# Designing a nanobody against a BrnT family toxin

The site on this BrnT family toxin from an Omnitrophica bacterium poses a mixed chemical problem. Its largely helical surface interleaves positive and negative charges with tryptophan, isoleucine and proline, so a binder must cover nonpolar patches without stranding the charges beside them. All structures and binding outcomes here are computational estimates, untested by experiment.

Target, possibly a single domain of the toxin: MRIKGFDWNRWNIEHIDRHSVTPQEVEEACYNQPISRKTKNGLYIVYGQTDAGRYLFIVVRYNPQGIVYVITARIMTKKEQIYYHKRR

Starting nanobody, 120 residues: QVQLQESGGGLVQPGGSLRLSCAASGSTSNIAIEGWYRQDPGKGRELVALITKSGALVYAGSVKGRFTISRDNAKNTVYLEMSSLKPEDTAVYYCNAFVRIAEEVFEDFWGQGTQVTVSS

Numbering is sequential along each chain and follows no antibody scheme. Each mutant is built on, and compared with, the current lead, initially the starting design. Mutations are always in the binder.

## The CDR loops along the target helix

The first mutant pairs p.Ser54His with p.Ala56Leu in CDR2 and is predicted to bind worse. Like the serine, His54 hydrogen-bonds to target Asp17, and it adds further contact there. Leu56 extends alanine's reach from target Thr22 to Pro23, but binder Ile33 loses target Ile13. The added bulk may shift the fit.

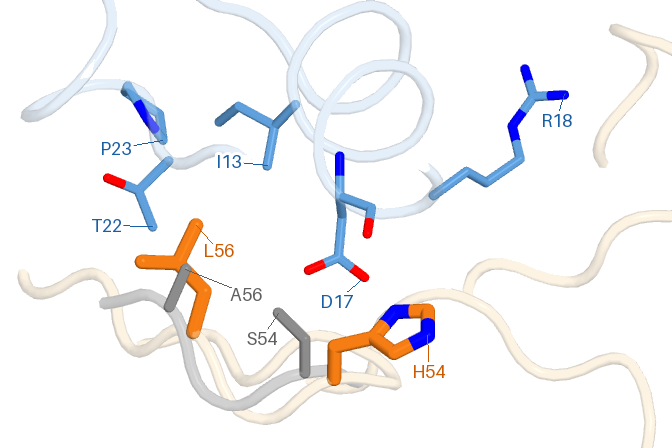
Mutations p.Ser54His and p.Ala56Leu near target Asp17, Thr22 and Pro23, with old side chains gray, new ones orange and target residues blue. Each close-up shows one of several predicted models, with close polar atoms joined by dashes; only those that persist from model to model count as bonds in the text.

Combining p.Ala32Pro in CDR1 with p.Asp108Glu in CDR3 is expected to hurt badly. Ala32 grazes target Glu14 and Asp108 forms a salt bridge with target Arg10, whereas the mutant cannot be placed reliably. Proline may distort the loop, though neither mutation is isolated.

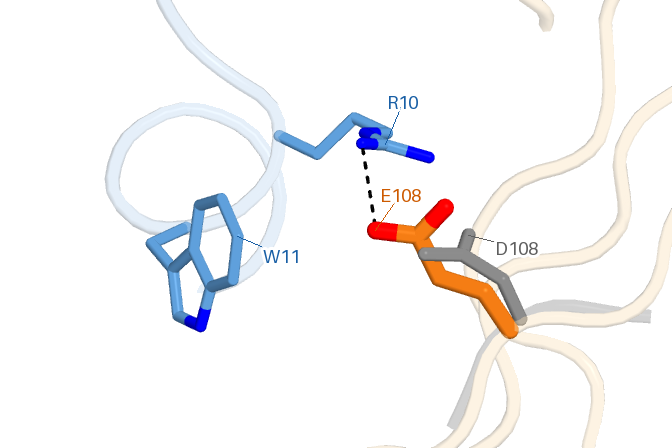
Mutation p.Asp108Glu beside target Arg10 and Trp11.

With p.Ser54His and the CDR3 mutation p.Arg100Gln, the design scores level with the current lead. His54 again engages target Asp17. Gln100 gives up arginine's salt bridge to target Glu14 but escapes the like charge of target Arg18, effects that may cancel. The result casts suspicion on Leu56 in the first mutant, without proving it responsible.

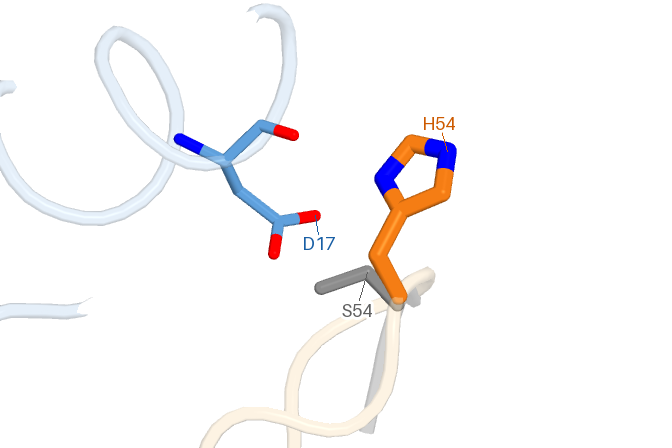
Mutation p.Ser54His beside target Asp17.

The triple mutant p.Ile33Asp, p.Ser54Arg and p.Phe98Leu, spanning all three CDRs, scores far below the current lead. No dependable binding geometry emerges. Ile33 ordinarily rests against target Arg10, Ile13 and Glu14, so aspartate would put an acid beside both a hydrocarbon and another acid. Losing Ser54's hydroxyl at target Asp17 or the Phe98 ring could also contribute.

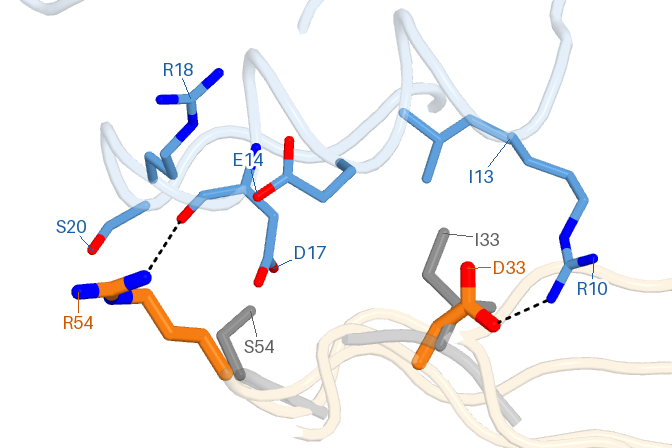
Mutations p.Ser54Arg and p.Ile33Asp with target Arg10, Ile13, Glu14 and Asp17.

## The surface around target Arg10

On its own, p.Phe98Thr in CDR3 is predicted to bind much worse. Phenylalanine lies against target Arg10 and Trp11, and with threonine the placement of the binder becomes uncertain. A small, polar side chain probably cannot replace a ring that suits both arginine and tryptophan.

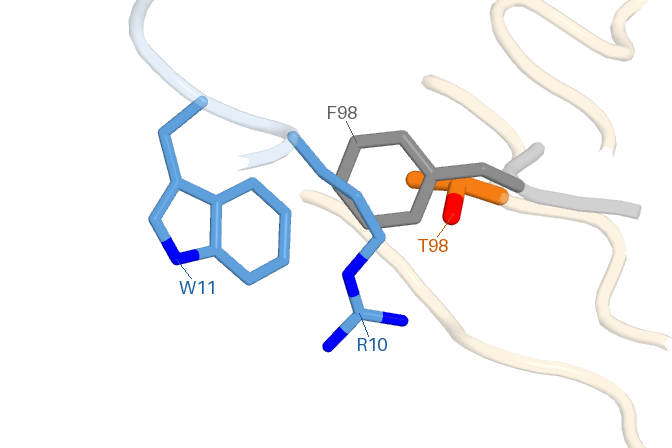
Mutation p.Phe98Thr beside target Arg10 and Trp11.

Together, p.Lys53Arg in CDR2 and p.Asn96Asp in CDR3 leave predicted binding essentially unchanged. Either basic residue at 53 only skims target Asp17. Asp96 turns asparagine's hydrogen bond with target Arg10 into a salt bridge, but binder Asp108 already pairs with that charge, so another acid may add little.

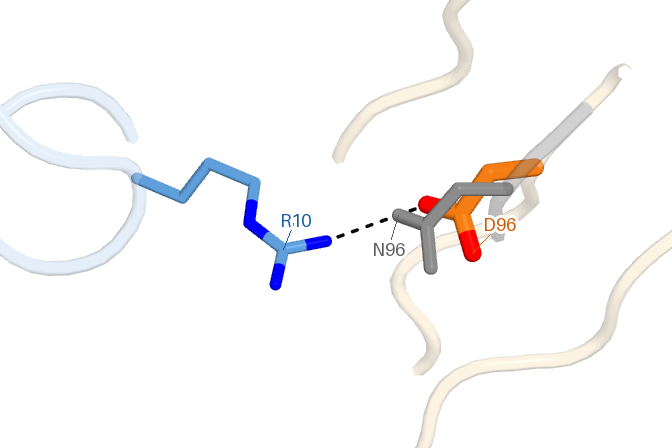
Mutation p.Asn96Asp beside target Arg10.

The CDR3 mutation p.Phe98Tyr is expected to hurt. The ring stays against target Arg10 but, in this model, leaves Trp11. The added hydroxyl finds no hydrogen-bond partner on the target and may be awkward to accommodate.

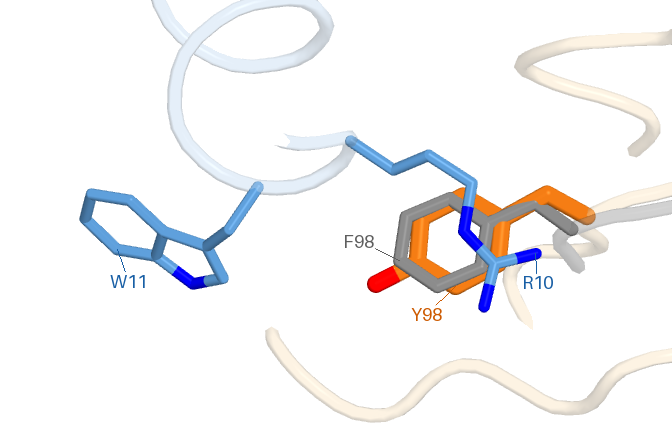
Mutation p.Phe98Tyr beside target Arg10 and Trp11.

In CDR2, p.Leu50Phe scores about the same as the current lead. Phenylalanine presses against target Arg10 and Ile13, which leucine only brushes, while binder Ile33 loses target Ile13 and Glu14. The larger group seems to trade one contact surface for another.

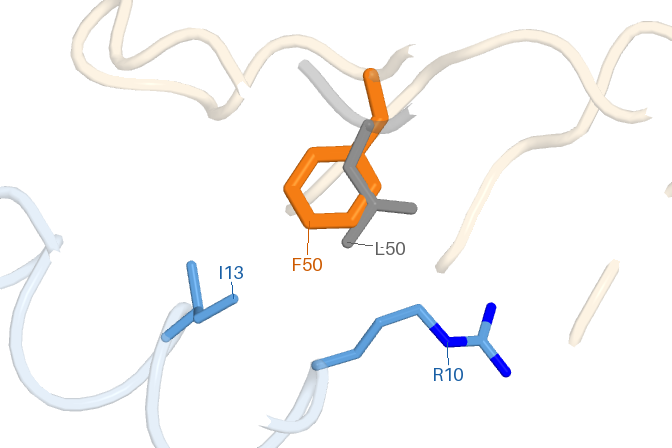
Mutation p.Leu50Phe beside target Arg10 and Ile13.

## CDR2 and the surface around target Ile13

The CDR2 mutant p.Val58Tyr is predicted to bind better and becomes the current lead. Valine scarcely reaches target Ile13 and Pro23, whereas tyrosine covers both, along with Trp8. Binder Leu50 settles against target Arg10, and Phe98 gains target Glu14. Covering the nonpolar patch apparently outweighs the lost hydrogen bonds from Ser54's backbone to target Asp17 and from Asn96 to target Arg10.

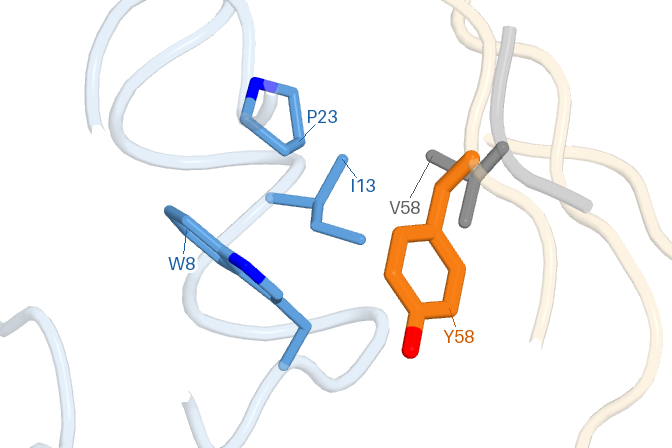
Mutation p.Val58Tyr with target Trp8, Ile13 and Pro23.

Introducing p.Leu50Asn and p.Tyr58Asn together is expected to hurt severely. The model no longer settles on a trustworthy complex. Short amides are probably poor substitutes for leucine against target Arg10 and for the ring over target Trp8, Ile13 and Pro23.

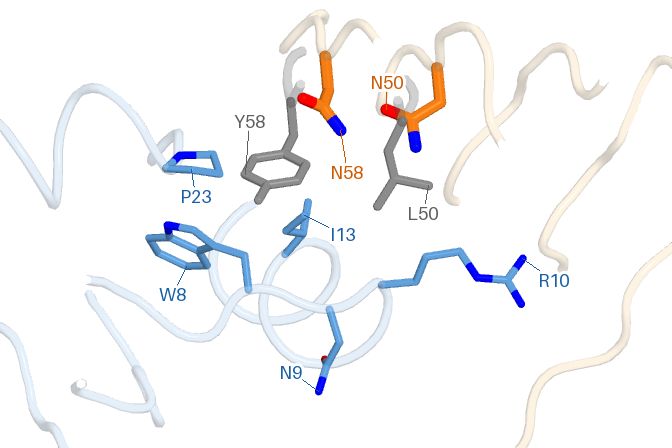
Mutations p.Tyr58Asn and p.Leu50Asn near target Trp8, Arg10, Ile13 and Pro23.

Another CDR2 pair, p.Leu50Gln and p.Ser54Arg, scores far below the current lead. Gln50 has only a glancing hold on target Arg10 and Ile13. Arg54 replaces serine's side-chain bond to target Asp17 with a backbone one and hydrogen-bonds to target Ser20, but forms no salt bridge. Binder Ile33 loses target Ile13 and Glu14, and framework Tyr37 loses a hydrogen bond to target Arg10, suggesting a broadly loosened fit.

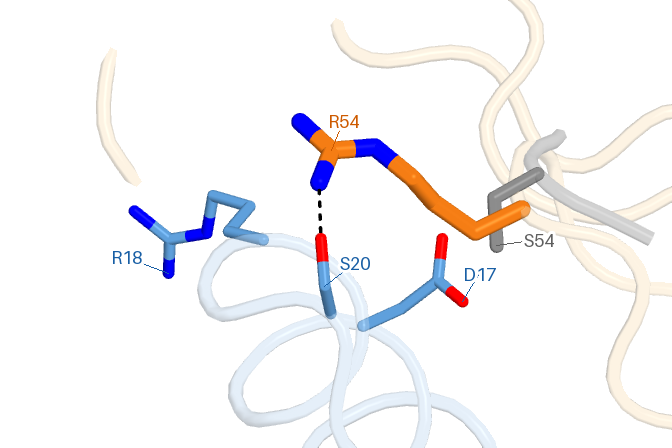
Mutation p.Ser54Arg with target Asp17, Arg18 and Ser20.

## CDR1, CDR3 and the region around target Glu14

The mutant carrying p.Ala32Ser in CDR1 and p.Ala102Gly in CDR3 is predicted to bind better, and both mutations are carried forward. Ser32 sits against target Glu14 more closely than alanine does. Neither residue at 102 has a lasting target contact. The closer fit or a more flexible CDR3 could be responsible.

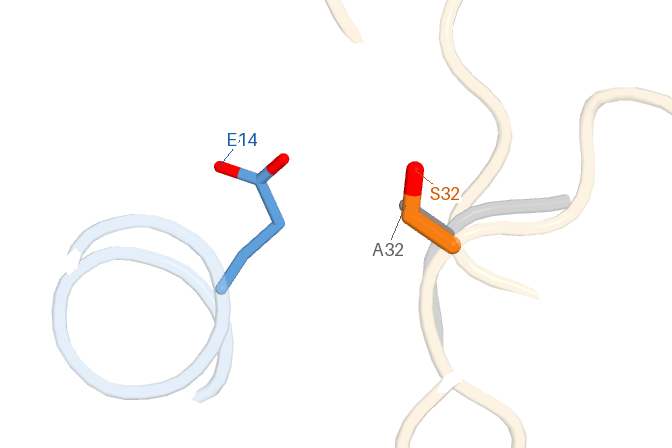
Mutation p.Ala32Ser beside target Glu14.

With p.Tyr58Asp in CDR2 and p.Phe106Asp in CDR3, predicted binding is far worse. Asp58 keeps target Ile13 but abandons Trp8 and Pro23. Asp106 exchanges the ring's contact with target Glu14 for a hydrogen bond to Trp11. Binder Ile33, Tyr37 and Leu50 also lose contacts, and gains at Asn96, Arg100 and Gly102 do not compensate. Small acids seem ill suited to replacing these rings.

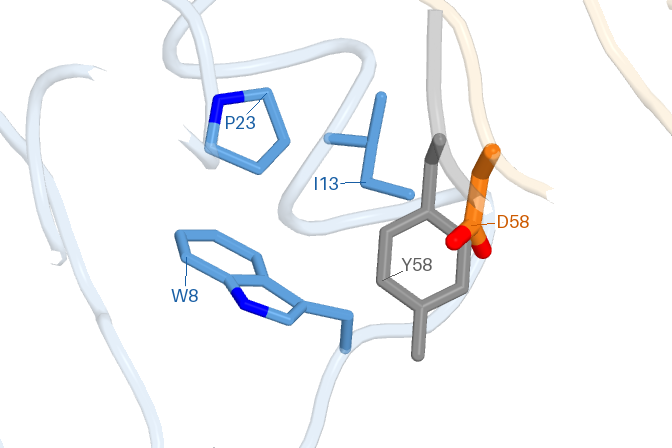
Mutation p.Tyr58Asp with target Trp8, Ile13 and Pro23.

The combination of p.Ile33Leu, p.Ala56Ser and p.Glu104Ser, one in each CDR, scores above the current lead and replaces it. Leu33 retains target Arg10 and Glu14, while binder Leu50 takes over target Ile13. Ser56 swaps alanine's contact with target Thr22 for a hydrogen bond to Asp17, a natural partner for a hydroxyl. Ser104 relinquishes glutamate's salt bridge to target Arg18, which therefore appears dispensable. No single mutation can be credited.

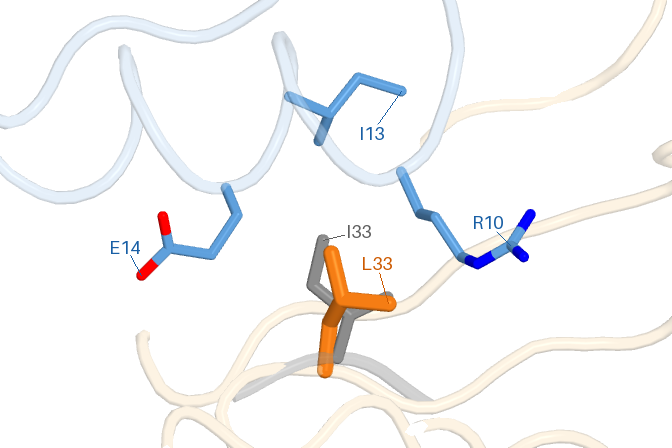
Mutation p.Ile33Leu with target Arg10, Ile13 and Glu14.

Reverting CDR1 with p.Leu33Ile while adding p.Phe106His and p.Asp108Glu in CDR3 is expected to hurt. Ile33 regains target Ile13 as binder Leu50 loses it. His106 keeps the ring contact with target Glu14, and both it and Ser32 hydrogen-bond to that acid, but Phe98 withdraws from it. Glu108 preserves the salt bridge to target Arg10. These exchanges do not clearly explain the decline.

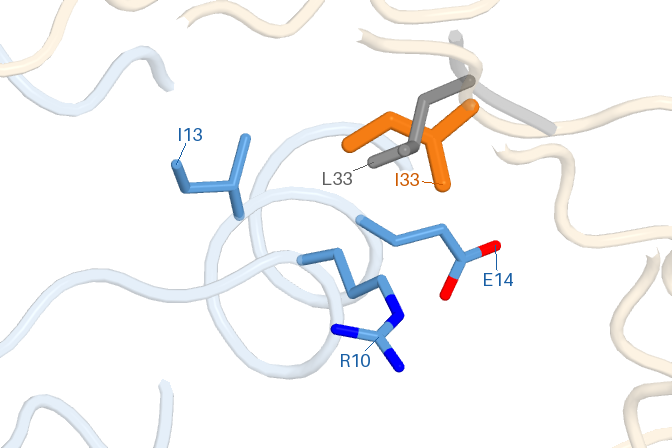
Mutation p.Leu33Ile with target Arg10, Ile13 and Glu14.

## The binder's contacts with target Arg10 and Trp11

Pairing p.Leu50Asp in CDR2 with p.Phe98Tyr in CDR3 is predicted to bind much worse. Asp50 retains target Ile13 but loses Arg10 despite their opposite charges, and binder Ser56 loses its bond to target Asp17. Tyr98 keeps phenylalanine's contacts with target Arg10, Trp11 and Glu14, so its earlier cost may not be just a matter of reaching Trp11. An unpaired acid against isoleucine plausibly adds a penalty.

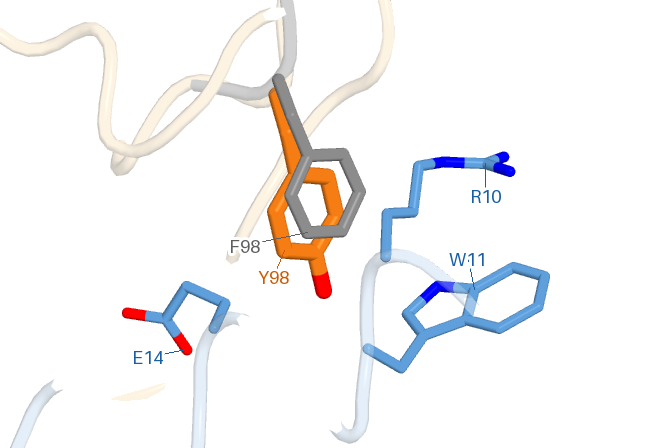
Mutation p.Phe98Tyr with target Arg10, Trp11 and Glu14.

The mutant with p.Leu57Pro in CDR2 and p.Glu103Arg and p.Asp108Tyr in CDR3 scores far below the current lead. Its docking is too uncertain to read. Leu57 and Glu103 lie only at the fringes of target Pro23 and Arg18, respectively, while Asp108 pairs with target Arg10. Losing that salt bridge, constraining CDR2 and placing arginine near arginine are all possible causes.

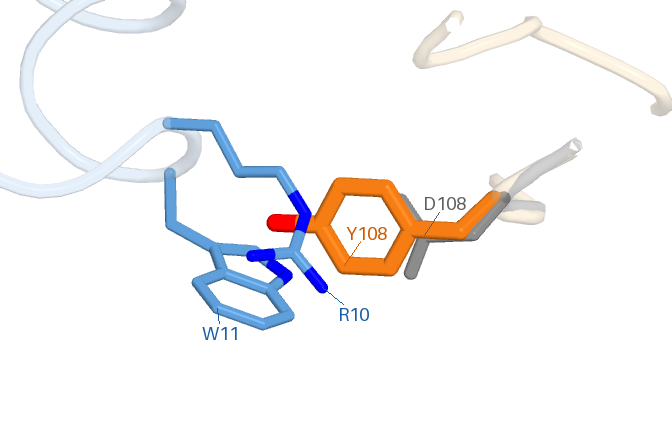
Mutation p.Asp108Tyr beside target Arg10 and Trp11, with the mutant overlaid on the current lead's pose.

## What the target wants from a binder

The best design carries p.Ala32Ser, p.Ile33Leu, p.Ala56Ser, p.Val58Tyr, p.Ala102Gly and p.Glu104Ser. It is predicted to bind far better than the starting nanobody, with a confidently modelled interface.

Final sequence: QVQLQESGGGLVQPGGSLRLSCAASGSTSNISLEGWYRQDPGKGRELVALITKSGSLYYAGSVKGRFTISRDNAKNTVYLEMSSLKPEDTAVYYCNAFVRIGESVFEDFWGQGTQVTVSS

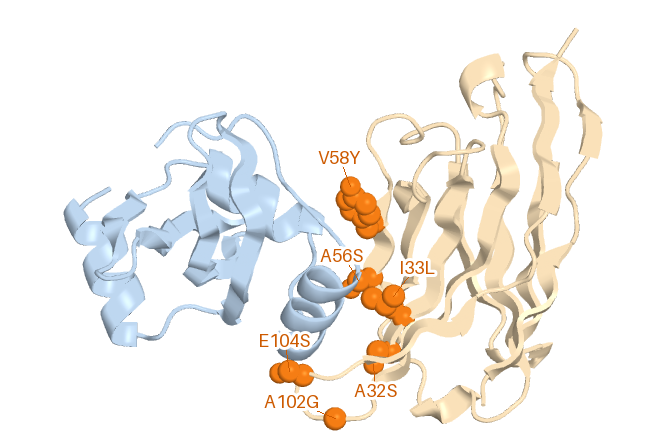
The final complex, with the target pale blue, the binder pale orange and side chains that differ from the start as orange spheres.

The predictions favor broad nonpolar coverage edged by well-placed polar groups. The clearest preferences, each supported by single mutations, are tyrosine at binder position 58 over target Trp8, Ile13 and Pro23, and phenylalanine at 98 against target Arg10 and Trp11. Leu33, Leu50 and Phe106 extend that coverage across target Arg10, Ile13 and Glu14, with Ser32 alongside. Binder Asp108 and Tyr37 supply polar partners for target Arg10, while the small hydroxyl-bearing residues Thr52, Ser54 and Ser56 surround target Asp17.

The predictions disfavor threonine or tyrosine at 98. On evidence from combined mutations, they also argue against acids or amides at 50 and 58, aspartate at 33 or 106, arginine at 54 and proline at 32 or 57. An added salt bridge or hydrogen bond brings no assured gain, particularly when it costs nonpolar coverage.